Antibody mutations against a putative pterin-4-alpha-carbinolamine dehydratase

The target is a putative pterin-4-alpha-carbinolamine dehydratase from Spongiibacteraceae: MSEIAALSDTEVQARLESHNEWALQGSKLYRRLVFEDFVHAFGFMTQIAIVAEKIDHHPEWANVYRTVDIYLTTHEAGGVSERDFELLEKIEHLIGDR

The starting antibody Fv, numbered sequentially along each chain: VH: EVQLVESGGGLVQPGGSLRLSCAASGFYFYGYPIHWVRQAPGKGLEWVAYIHPIMAIPYYADSVKGRFTISADTSKNTAYLQMNSLRAEDTAVYYCARSYISDDVGGPTVIVFGYWGQGTLVTVSS VL: DIQMTQSPSSLSASVGDRVTITCRASQSVNNYLAWYQQKPGKAPKLLIYSTSNLQSGVPSRFSGSRSGTDFTLTISSLQPEDFATYYCQQYFSTPFTFGQGTKVEIK

This is the structural model for those sequences.
């Protein structure tokens, strides 16, 4: 069992002030991305997959055509943890390199 | 054109059940969360529940948890709100609404109610 | 849960008046604040999202602003079609919550 703890809603809100494209949906960080077409959407998901596997922390997500909905949470913590923000920041880096 | 049409409202006694339907058209139903928002007569708006149709993960307001179930049938482009153990305070016009106002490339994550149905009235009264 | 406290509950104004409605969040909602207009017997209509962005088709006399957890909807010159009830709504986190509404009436 992981010893990682969930952040409080207040802590999450404070962190999200500098990540203003994300929202808090239930116990998950959430962002929706829209791309030019399916290939760009899927290609971006592949980039995230590489990073997610490297840090051993994976999103809950869905792709429909050119859209990607991304939810980040830490199941063993019962909510959002530092691991979710680590992945969030790597995702934002990938968006910025587009 | 995006359209949402609610149905299934009516008069029901306390403790009873109703199922509301929200028939959607004019967009890819799979890709958009569908919400239920209610308004008691002469009162303000209250968010009730939402579901992302393909992820099938529902979220509920505390006032309805355990009594209401939101679901979606992507083959029919329809969302449902099953309401059980109804109480007088559940009396309201129930609107369904679609998240997101645009499919623009690079657009912001916006979880607002840009499209609304006409509403269906549920009356819970003895 | 994040409470949205709207003020005033109602106001009377004349055509041409500048109208200001405020909405205070009980905690930070970032810029995830929307404003809706609702006329009797109709569904709400989205006016503003992300604090200050006008929805397509909404007249430029409507504007939104933020100071910390205080949000303001302004109608610069009230028109006859603007007599309605206005709601703020946070969409930062579930449960999504609305202010109690502000009814704008003709004086």
């Amino acid at each position: 069992m992981s010893e990682i703890a969930a952040l409080s809603d207040t802590e999450v809100q404070a962190r999200l002030e500098s990540h203003n494209e994300w929202a808090l949906q239930g116990s998950k960080l959430y962002r929706r991305l829209v791309f030019e077409d399916f290939v760009h959407a899927f290609g971006f998901m592949t980039q995230i997959a590489i990073v997610a596997e490297k840090i051993d922390h994976h999103p809950e997500w869905a792709n429909v055509y050119r859209t990607v909905d991304i939810y980040l949470t830490t199941h063993e913590a019962g909510g959002v943890s530092e691991r979710d923000f680590e992945l969030l920041e790597k995702i934002e880096h990938l968006i910025g390199d587009r | 054109e995006v359209q949402l049409v609610e149905s299934g409202g009516g008069l029901v006694q306390p403790g009873g059940s109703l199922r509301l339907s929200c028939a959607a058209s004019g967009f890819y139903f799979y890709g958009y969360p569908i919400h239920w928002v209610r308004q008691a007569p002469g009162k303000g708006l209250e968010w009730v529940a939402y579901i992302h149709p393909i992820m099938a993960i529902p979220y509920y307001a505390d006032s309805v948890k355990g009594r209401f179930t939101i679901s979606a049938d992507t083959s029919k482009n329809t969302a449902y709100l099953q309401m059980n153990s109804l109480r007088a305070e559940d009396t309201a016009v129930y609107y369904c609404a679609r998240s997101y106002i645009s499919d623009d490339v690079g657009g912001p994550t916006v979880i607002v109610f840009g499209y609304w149905g006409q509403g269906t009235l549920v009356t819970v009264s003895s | 849960d994040i409470q949205m406290t709207q003020s005033p509950s109602s106001l009377s104004a004349s055509v041409g008046d500048r109208v200001t409605i405020t909405c205070r969040a009980s905690q930070s909602v970032n810029n995830y604040l929307a404003w809706y207009q609702q006329k009797p017997g109709k569904a709400p209509k989205l006016l503003i999202y992300s604090t200050s962005n006008l929805q397509s088709g909404v007249p430029s006399r409507f504007s939104g602003s933020r100071s910390g957890t205080d949000f303001t909807l302004t109608i610069s010159s009230l028109q006859p079609e603007d007599f309605a009830t206005y709601y703020c709504q946070q969409y930062f986190s579930t449960p999504f919550t609305f202010g109690q509404g502000t009814k704008v009436e003709i004086k």

All structures and binding effects here are computed, and only experiments could confirm them.

Does light-chain S93G make a better or a worse binder? Neither; predicted binding stays comparable. Ser93 in CDR-L3 rests against target Leu24, which glycine only grazes, so this small side chain seems to contribute little. The starting design remains the template, the best so far, on which each new design is built.

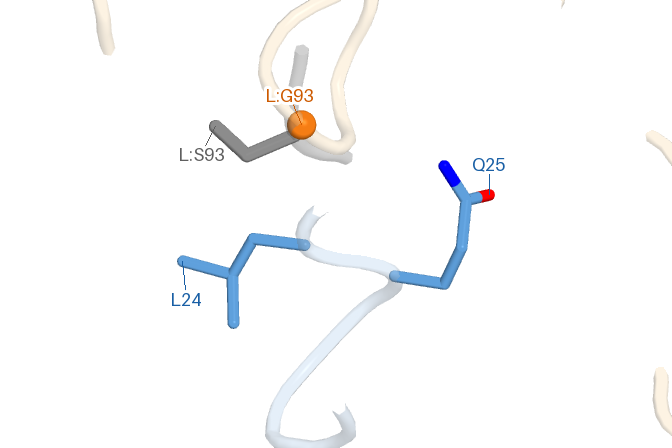
Light-chain S93G near target Leu24 and Gln25, with the old side chain gray, the new orange and target residues blue. The close-ups each come from a single predicted structure, whose polar contacts are dashed; the text goes by what most predictions agree on, which may be fewer bonds.

Does heavy-chain G31Q/T109W with light-chain F96H leave binding unchanged? Yes, the prediction is about the same. Heavy-chain Gln31 adds contact with target Val64, and light-chain His96 hydrogen-bonds to target Gln25. Heavy-chain Trp109 covers more surface but loses threonine's hydrogen bond to the target Arg32 backbone. The new contacts bring no net benefit, and the template stays.

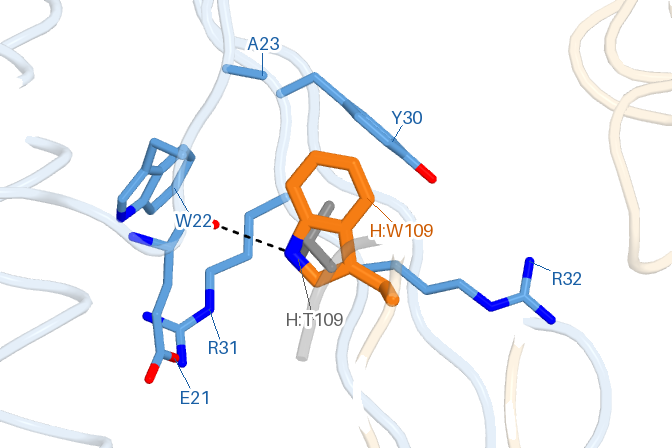
Heavy-chain T109W beside target Glu21, Trp22, Tyr30, Arg31 and Arg32.

Does heavy-chain Y59H with light-chain N30Y/Y32I hurt or help? It hurts predicted binding badly, leaving no reliable pose. In the template, heavy-chain Tyr59 lies against target Gly26, while light-chain Asn30 and Tyr32 hydrogen-bond to the target backbone at Leu16 and from Asn20 to Trp22. Disturbing these CDR-L1 bonds is a plausible cause, though no mutation is isolated. The design is dropped.

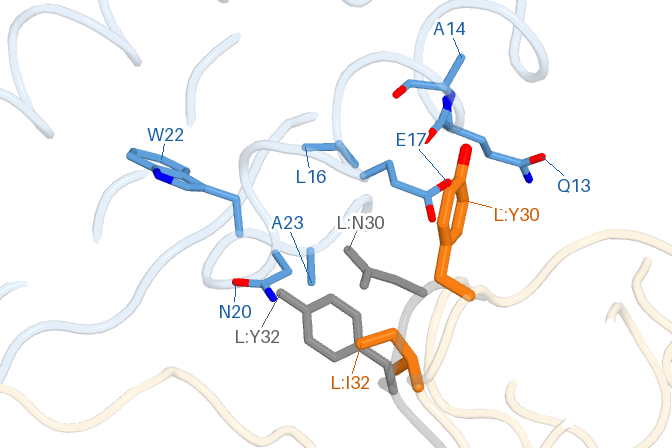
Light-chain N30Y/Y32I near target Leu16, Glu17, Asn20 and Trp22.

Assume heavy-chain S99E/I111L and light-chain S93A are introduced: is binding predicted to drop? No, it is predicted to rise. Heavy-chain Glu99 in CDR-H3 forms a salt bridge with target Arg32, where serine had no lasting contact. Heavy-chain Leu111 still meets target Gln25 and Tyr30, and light-chain Ala93 still meets target Leu24. The charge pair may explain the gain, but it is not tested alone. This becomes the template.

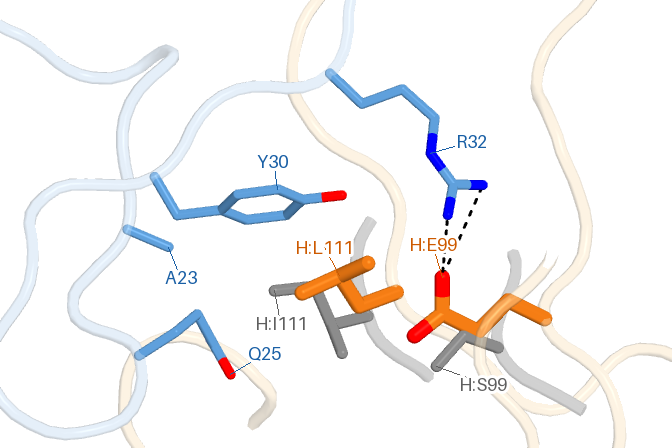
Heavy-chain S99E/I111L near target Gln25, Tyr30 and Arg32.

Does light-chain S28P/T94P raise, lower or preserve binding? It lowers predicted binding sharply, and no dependable pose emerges. Ser28 had hydrogen-bonded to target Glu17, and Thr94 to the backbone of target Leu24 and Gly26. Proline has neither a hydroxyl nor a backbone NH, so either mutation could break these links. Neither is kept.

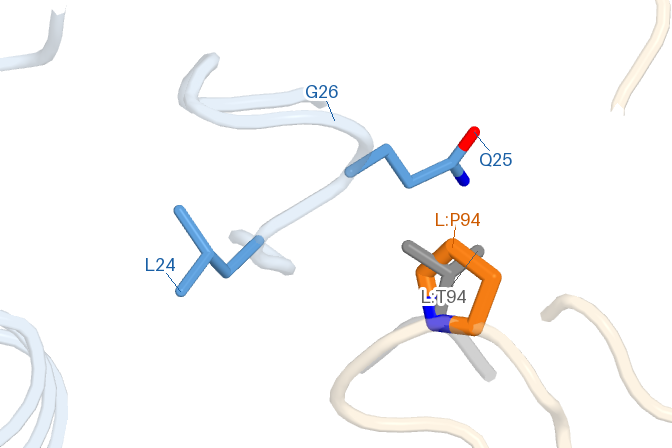
Light-chain T94P beside target Leu24, Gln25 and Gly26.

Would heavy-chain H52F with light-chain F92L be an upgrade? Yes, a predicted upgrade. Heavy-chain Phe52 in CDR-H2 gives up histidine's hydrogen bond to target Asp69 but lies against both Asp69 and Tyr71. Light-chain Leu92 retains contact with target Gln13 and Leu16 and the backbone bond to Leu24. Aromatic packing may suit the Tyr71 patch, though either mutation could be responsible. Both enter the template.

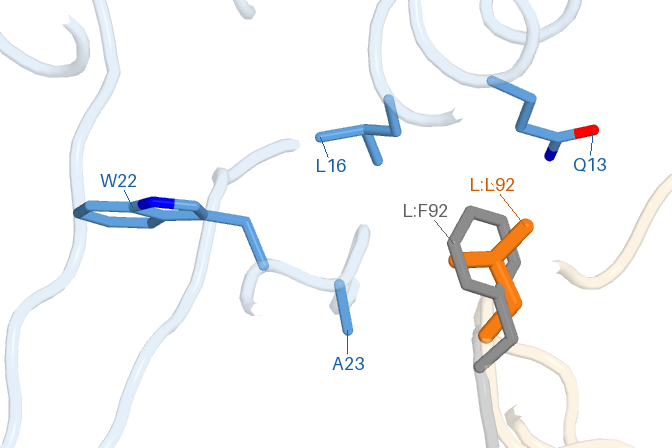
Light-chain F92L near target Gln13, Leu16, Trp22 and Ala23.

Is the binder better or worse with heavy-chain Y59N/T109S? Neither; it is predicted to be comparable. Asn59 loses most of tyrosine's contact with target Gln25 and Gly26. Ser109 keeps the hydrogen bond to the target Arg32 backbone but not the one to Glu21. These contacts appear dispensable here, and the template stands.

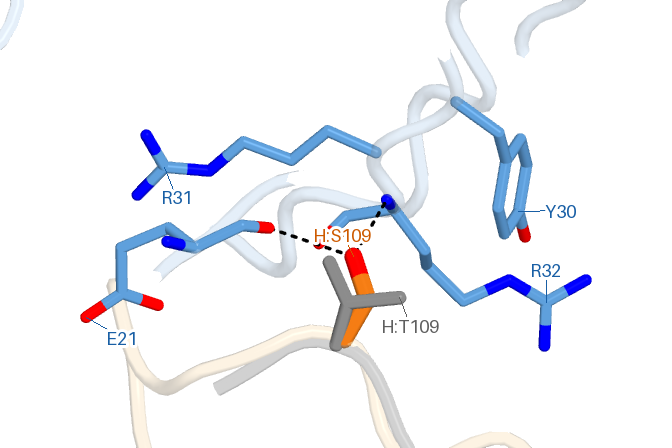
Heavy-chain T109S near target Glu21, Tyr30, Arg31 and Arg32.

Is binding unchanged by heavy-chain F52I with light-chain F96R? No, predicted binding falls steeply. Heavy-chain Ile52 still reaches target Tyr71 but not Asp69, and light-chain Arg96, like phenylalanine, only brushes target Gln25. Losing a ring or adding an unpaired charge may be costly, but the contacts do not explain so large a fall. Both are discarded.

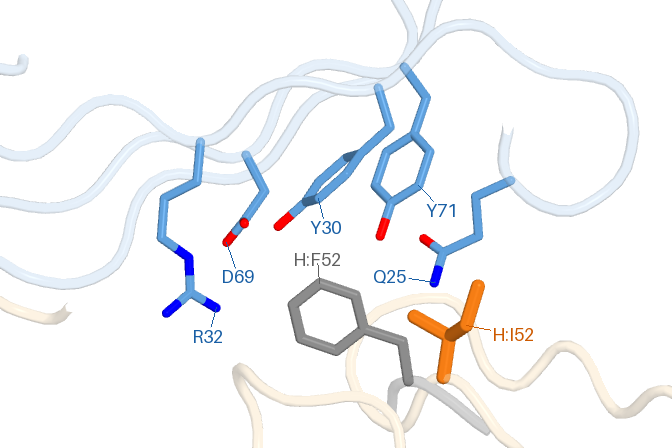
Heavy-chain F52I near target Asp69 and Tyr71.

Does light-chain T94I help or hurt? It hurts predicted binding. Isoleucine still rests against target Gln25, but the hydrogen bonds to the Leu24 and Gly26 backbone disappear. Both side chains are beta-branched, so this lone mutation suggests that threonine's hydroxyl helps hold CDR-L3 against the target strand. Thr94 stays.

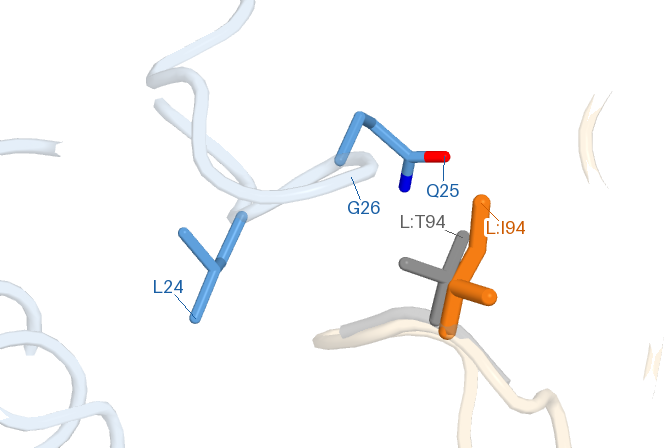
Light-chain T94I beside target Leu24, Gln25 and Gly26.

With heavy-chain I54L/I101G, is binding predicted to drop? No, it is predicted to stay level. Leu54 adds target Val64 to the existing Ala62 contact, while Gly101 loses isoleucine's contact with target Arg32. The effects may cancel, or both may be small. The template is unchanged.

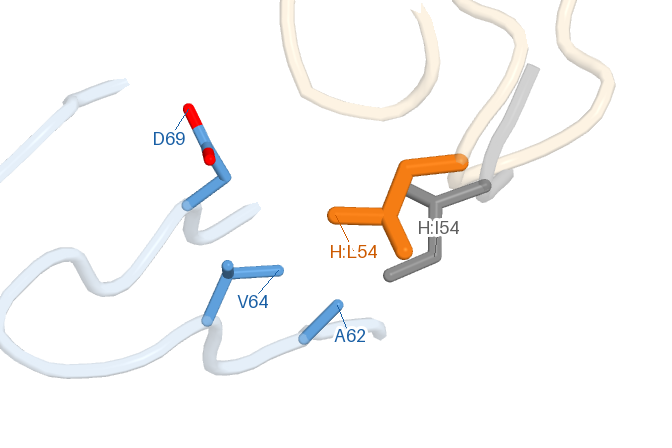
Heavy-chain I54L near target Ala62, Val64 and Asp69.

Does heavy-chain P33H raise, lower or preserve binding? It raises predicted binding. Proline in CDR-H1 only skims target Arg32, whereas histidine lies against target Tyr30 and hydrogen-bonds to Gln25 and Tyr71. A polar ring seems well suited to this mix of aromatic surface and hydrogen-bonding groups. His33 joins the template.

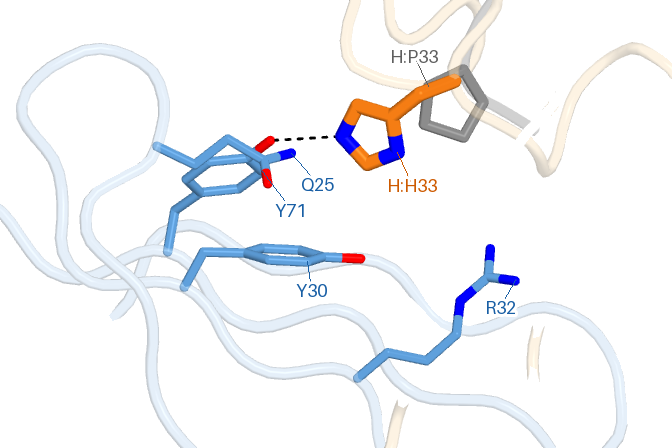
Heavy-chain P33H among target Gln25, Tyr30, Arg32 and Tyr71.

Suppose heavy-chain D104V and light-chain Y32S are swapped in: is that an upgrade? No, a predicted downgrade. Heavy-chain position 104 hardly meets target Val34 either way. Light-chain Ser32, however, loses all of tyrosine's hydrogen bonds and packing along target Asn20 to Ala23. Serine is probably too short, making it the likelier cause. The design is set aside.

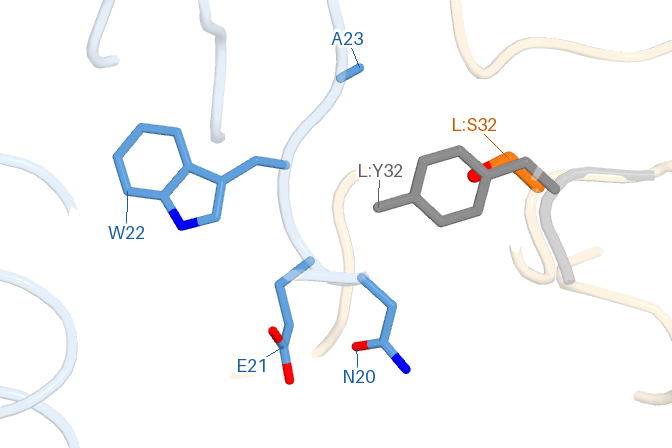
Light-chain Y32S near target Asn20, Glu21, Trp22 and Ala23.

Does heavy-chain G107N/P108G/T109P give a better or a worse binder? Neither; the prediction is similar. Asn107 makes only glancing contact, and the Gly108 backbone hydrogen-bonds to target Glu21. Pro109 trades a hydrogen bond to the target Arg32 backbone for packing against Glu21, Trp22, Tyr30 and Arg31. The exchange looks even, and the template remains.

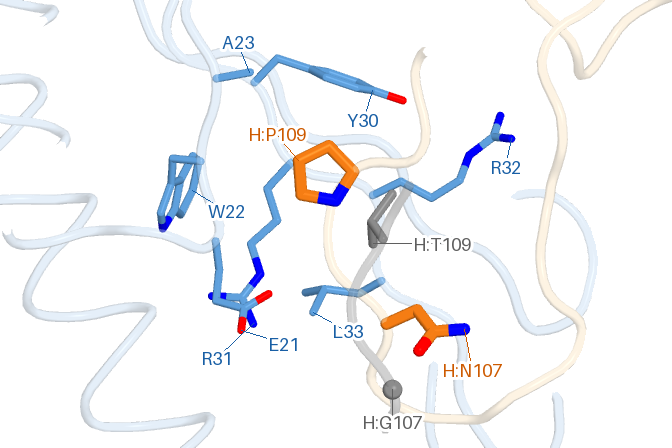
Heavy-chain G107N/T109P near target Glu21, Trp22, Tyr30 and Arg31.

Does heavy-chain Y28V/L111M with light-chain T94Y leave binding unchanged? No, predicted binding goes far down. Heavy-chain Val28 scarcely reaches target Val64, which tyrosine had covered, while Met111 meets target Gln25 as well as Tyr30. Light-chain Tyr94 loses the bonds to the target Leu24 and Gly26 backbone, echoing T94I, although the other mutations may contribute. None is kept.

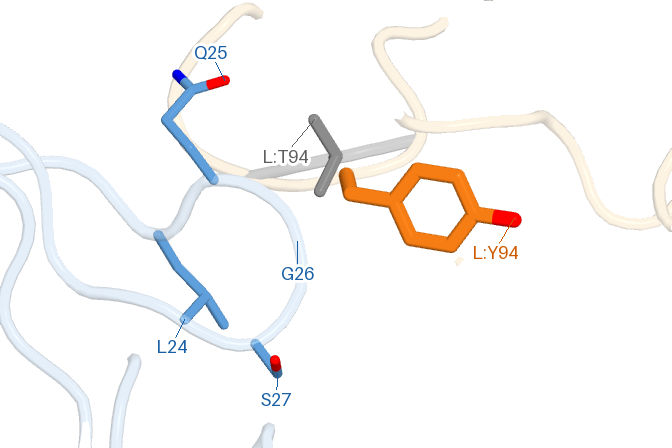
Light-chain T94Y near target Leu24, Gln25, Gly26 and Ser27.

Does heavy-chain G106Y/G107N hurt or help? It helps predicted binding. Tyr106 keeps glycine's backbone bond to target Val34, and adds packing on Phe35 and a hydrogen bond to Glu36. Asn107 meets target Glu21 and hydrogen-bonds to Arg31, where glycine had no stable contact. Together they seem to outweigh the loss of heavy-chain His33's hydrogen bonds. This becomes the template.

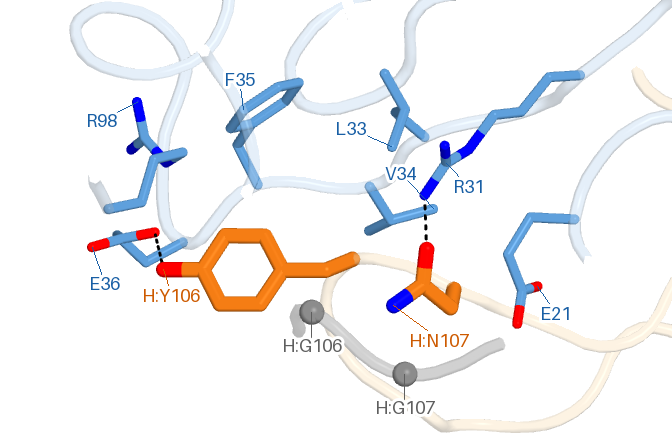
Heavy-chain G106Y/G107N near target Glu21, Arg31, Val34, Phe35 and Glu36.

Assume heavy-chain G31Y/P108G/T109P is introduced: is binding predicted to drop? Yes, and by a lot. Tyr31 reaches target Val64 but loses the backbone bond to Arg32. Gly108 gives up proline's packing on target Arg32 and Val34, while Pro109 gains contact with Tyr30. P108G/T109P was tolerated earlier, so G31Y or the altered CDR-H3 context may be responsible. The template is retained.

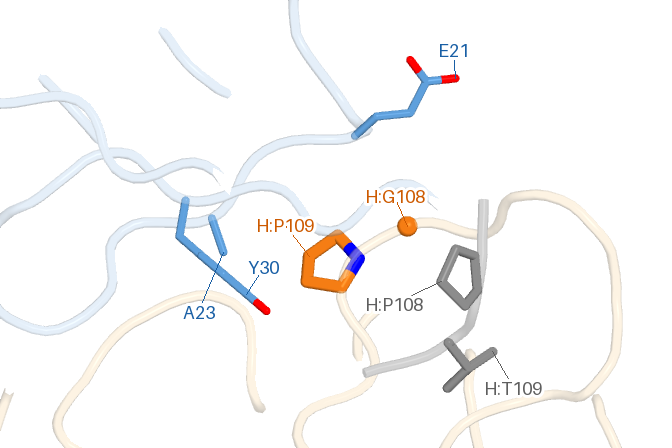
Heavy-chain P108G/T109P near target Glu21, Ala23 and Tyr30, with the old binder laid onto the new pose.

The best design carries heavy-chain P33H/H52F/S99E/G106Y/G107N/I111L and light-chain F92L/S93A. It has a confidently modelled interface and is predicted to bind far better than the start: VH: EVQLVESGGGLVQPGGSLRLSCAASGFYFYGYHIHWVRQAPGKGLEWVAYIFPIMAIPYYADSVKGRFTISADTSKNTAYLQMNSLRAEDTAVYYCAREYISDDVYNPTVLVFGYWGQGTLVTVSS VL: DIQMTQSPSSLSASVGDRVTITCRASQSVNNYLAWYQQKPGKAPKLLIYSTSNLQSGVPSRFSGSRSGTDFTLTISSLQPEDFATYYCQQYLATPFTFGQGTKVEIK

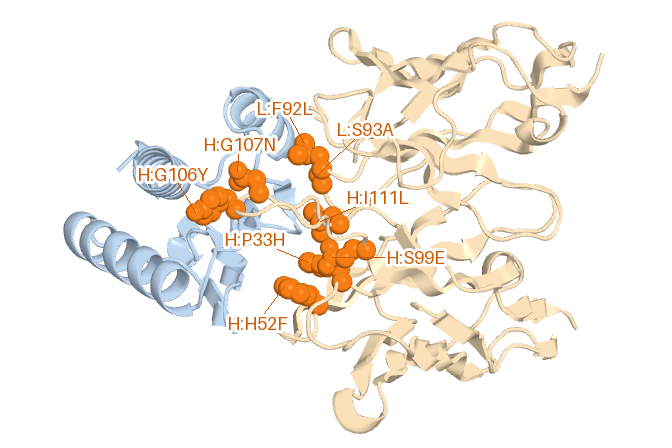
The final complex, with the target pale blue, the binder pale orange and side chains that differ from the start as orange spheres.

Against this target, the predictions favor side chains that hydrogen-bond to its exposed backbone: light-chain Tyr32 at target Asn20 to Trp22, and light-chain Thr94 along target Leu24 to Gly26. On the heavy chain, they favor rings at positions 33 and 52, facing target Tyr30 and Tyr71, and Tyr106 with Asn107, reaching target Val34 to Glu36 and Arg31. Heavy-chain Glu99 arrives with a predicted gain, but its salt bridge is not evident in the final model. Of these, only His33 and Thr94 are tested alone.

Light-chain position 93 and heavy-chain position 109 appear more tolerant, and extra contacts do not guarantee a gain. The predictions argue against shortening light-chain Tyr32, against isoleucine, proline or tyrosine in place of light-chain Thr94, and, less certainly, against losing the heavy-chain Phe52 ring or the Gly31 backbone bond to target Arg32.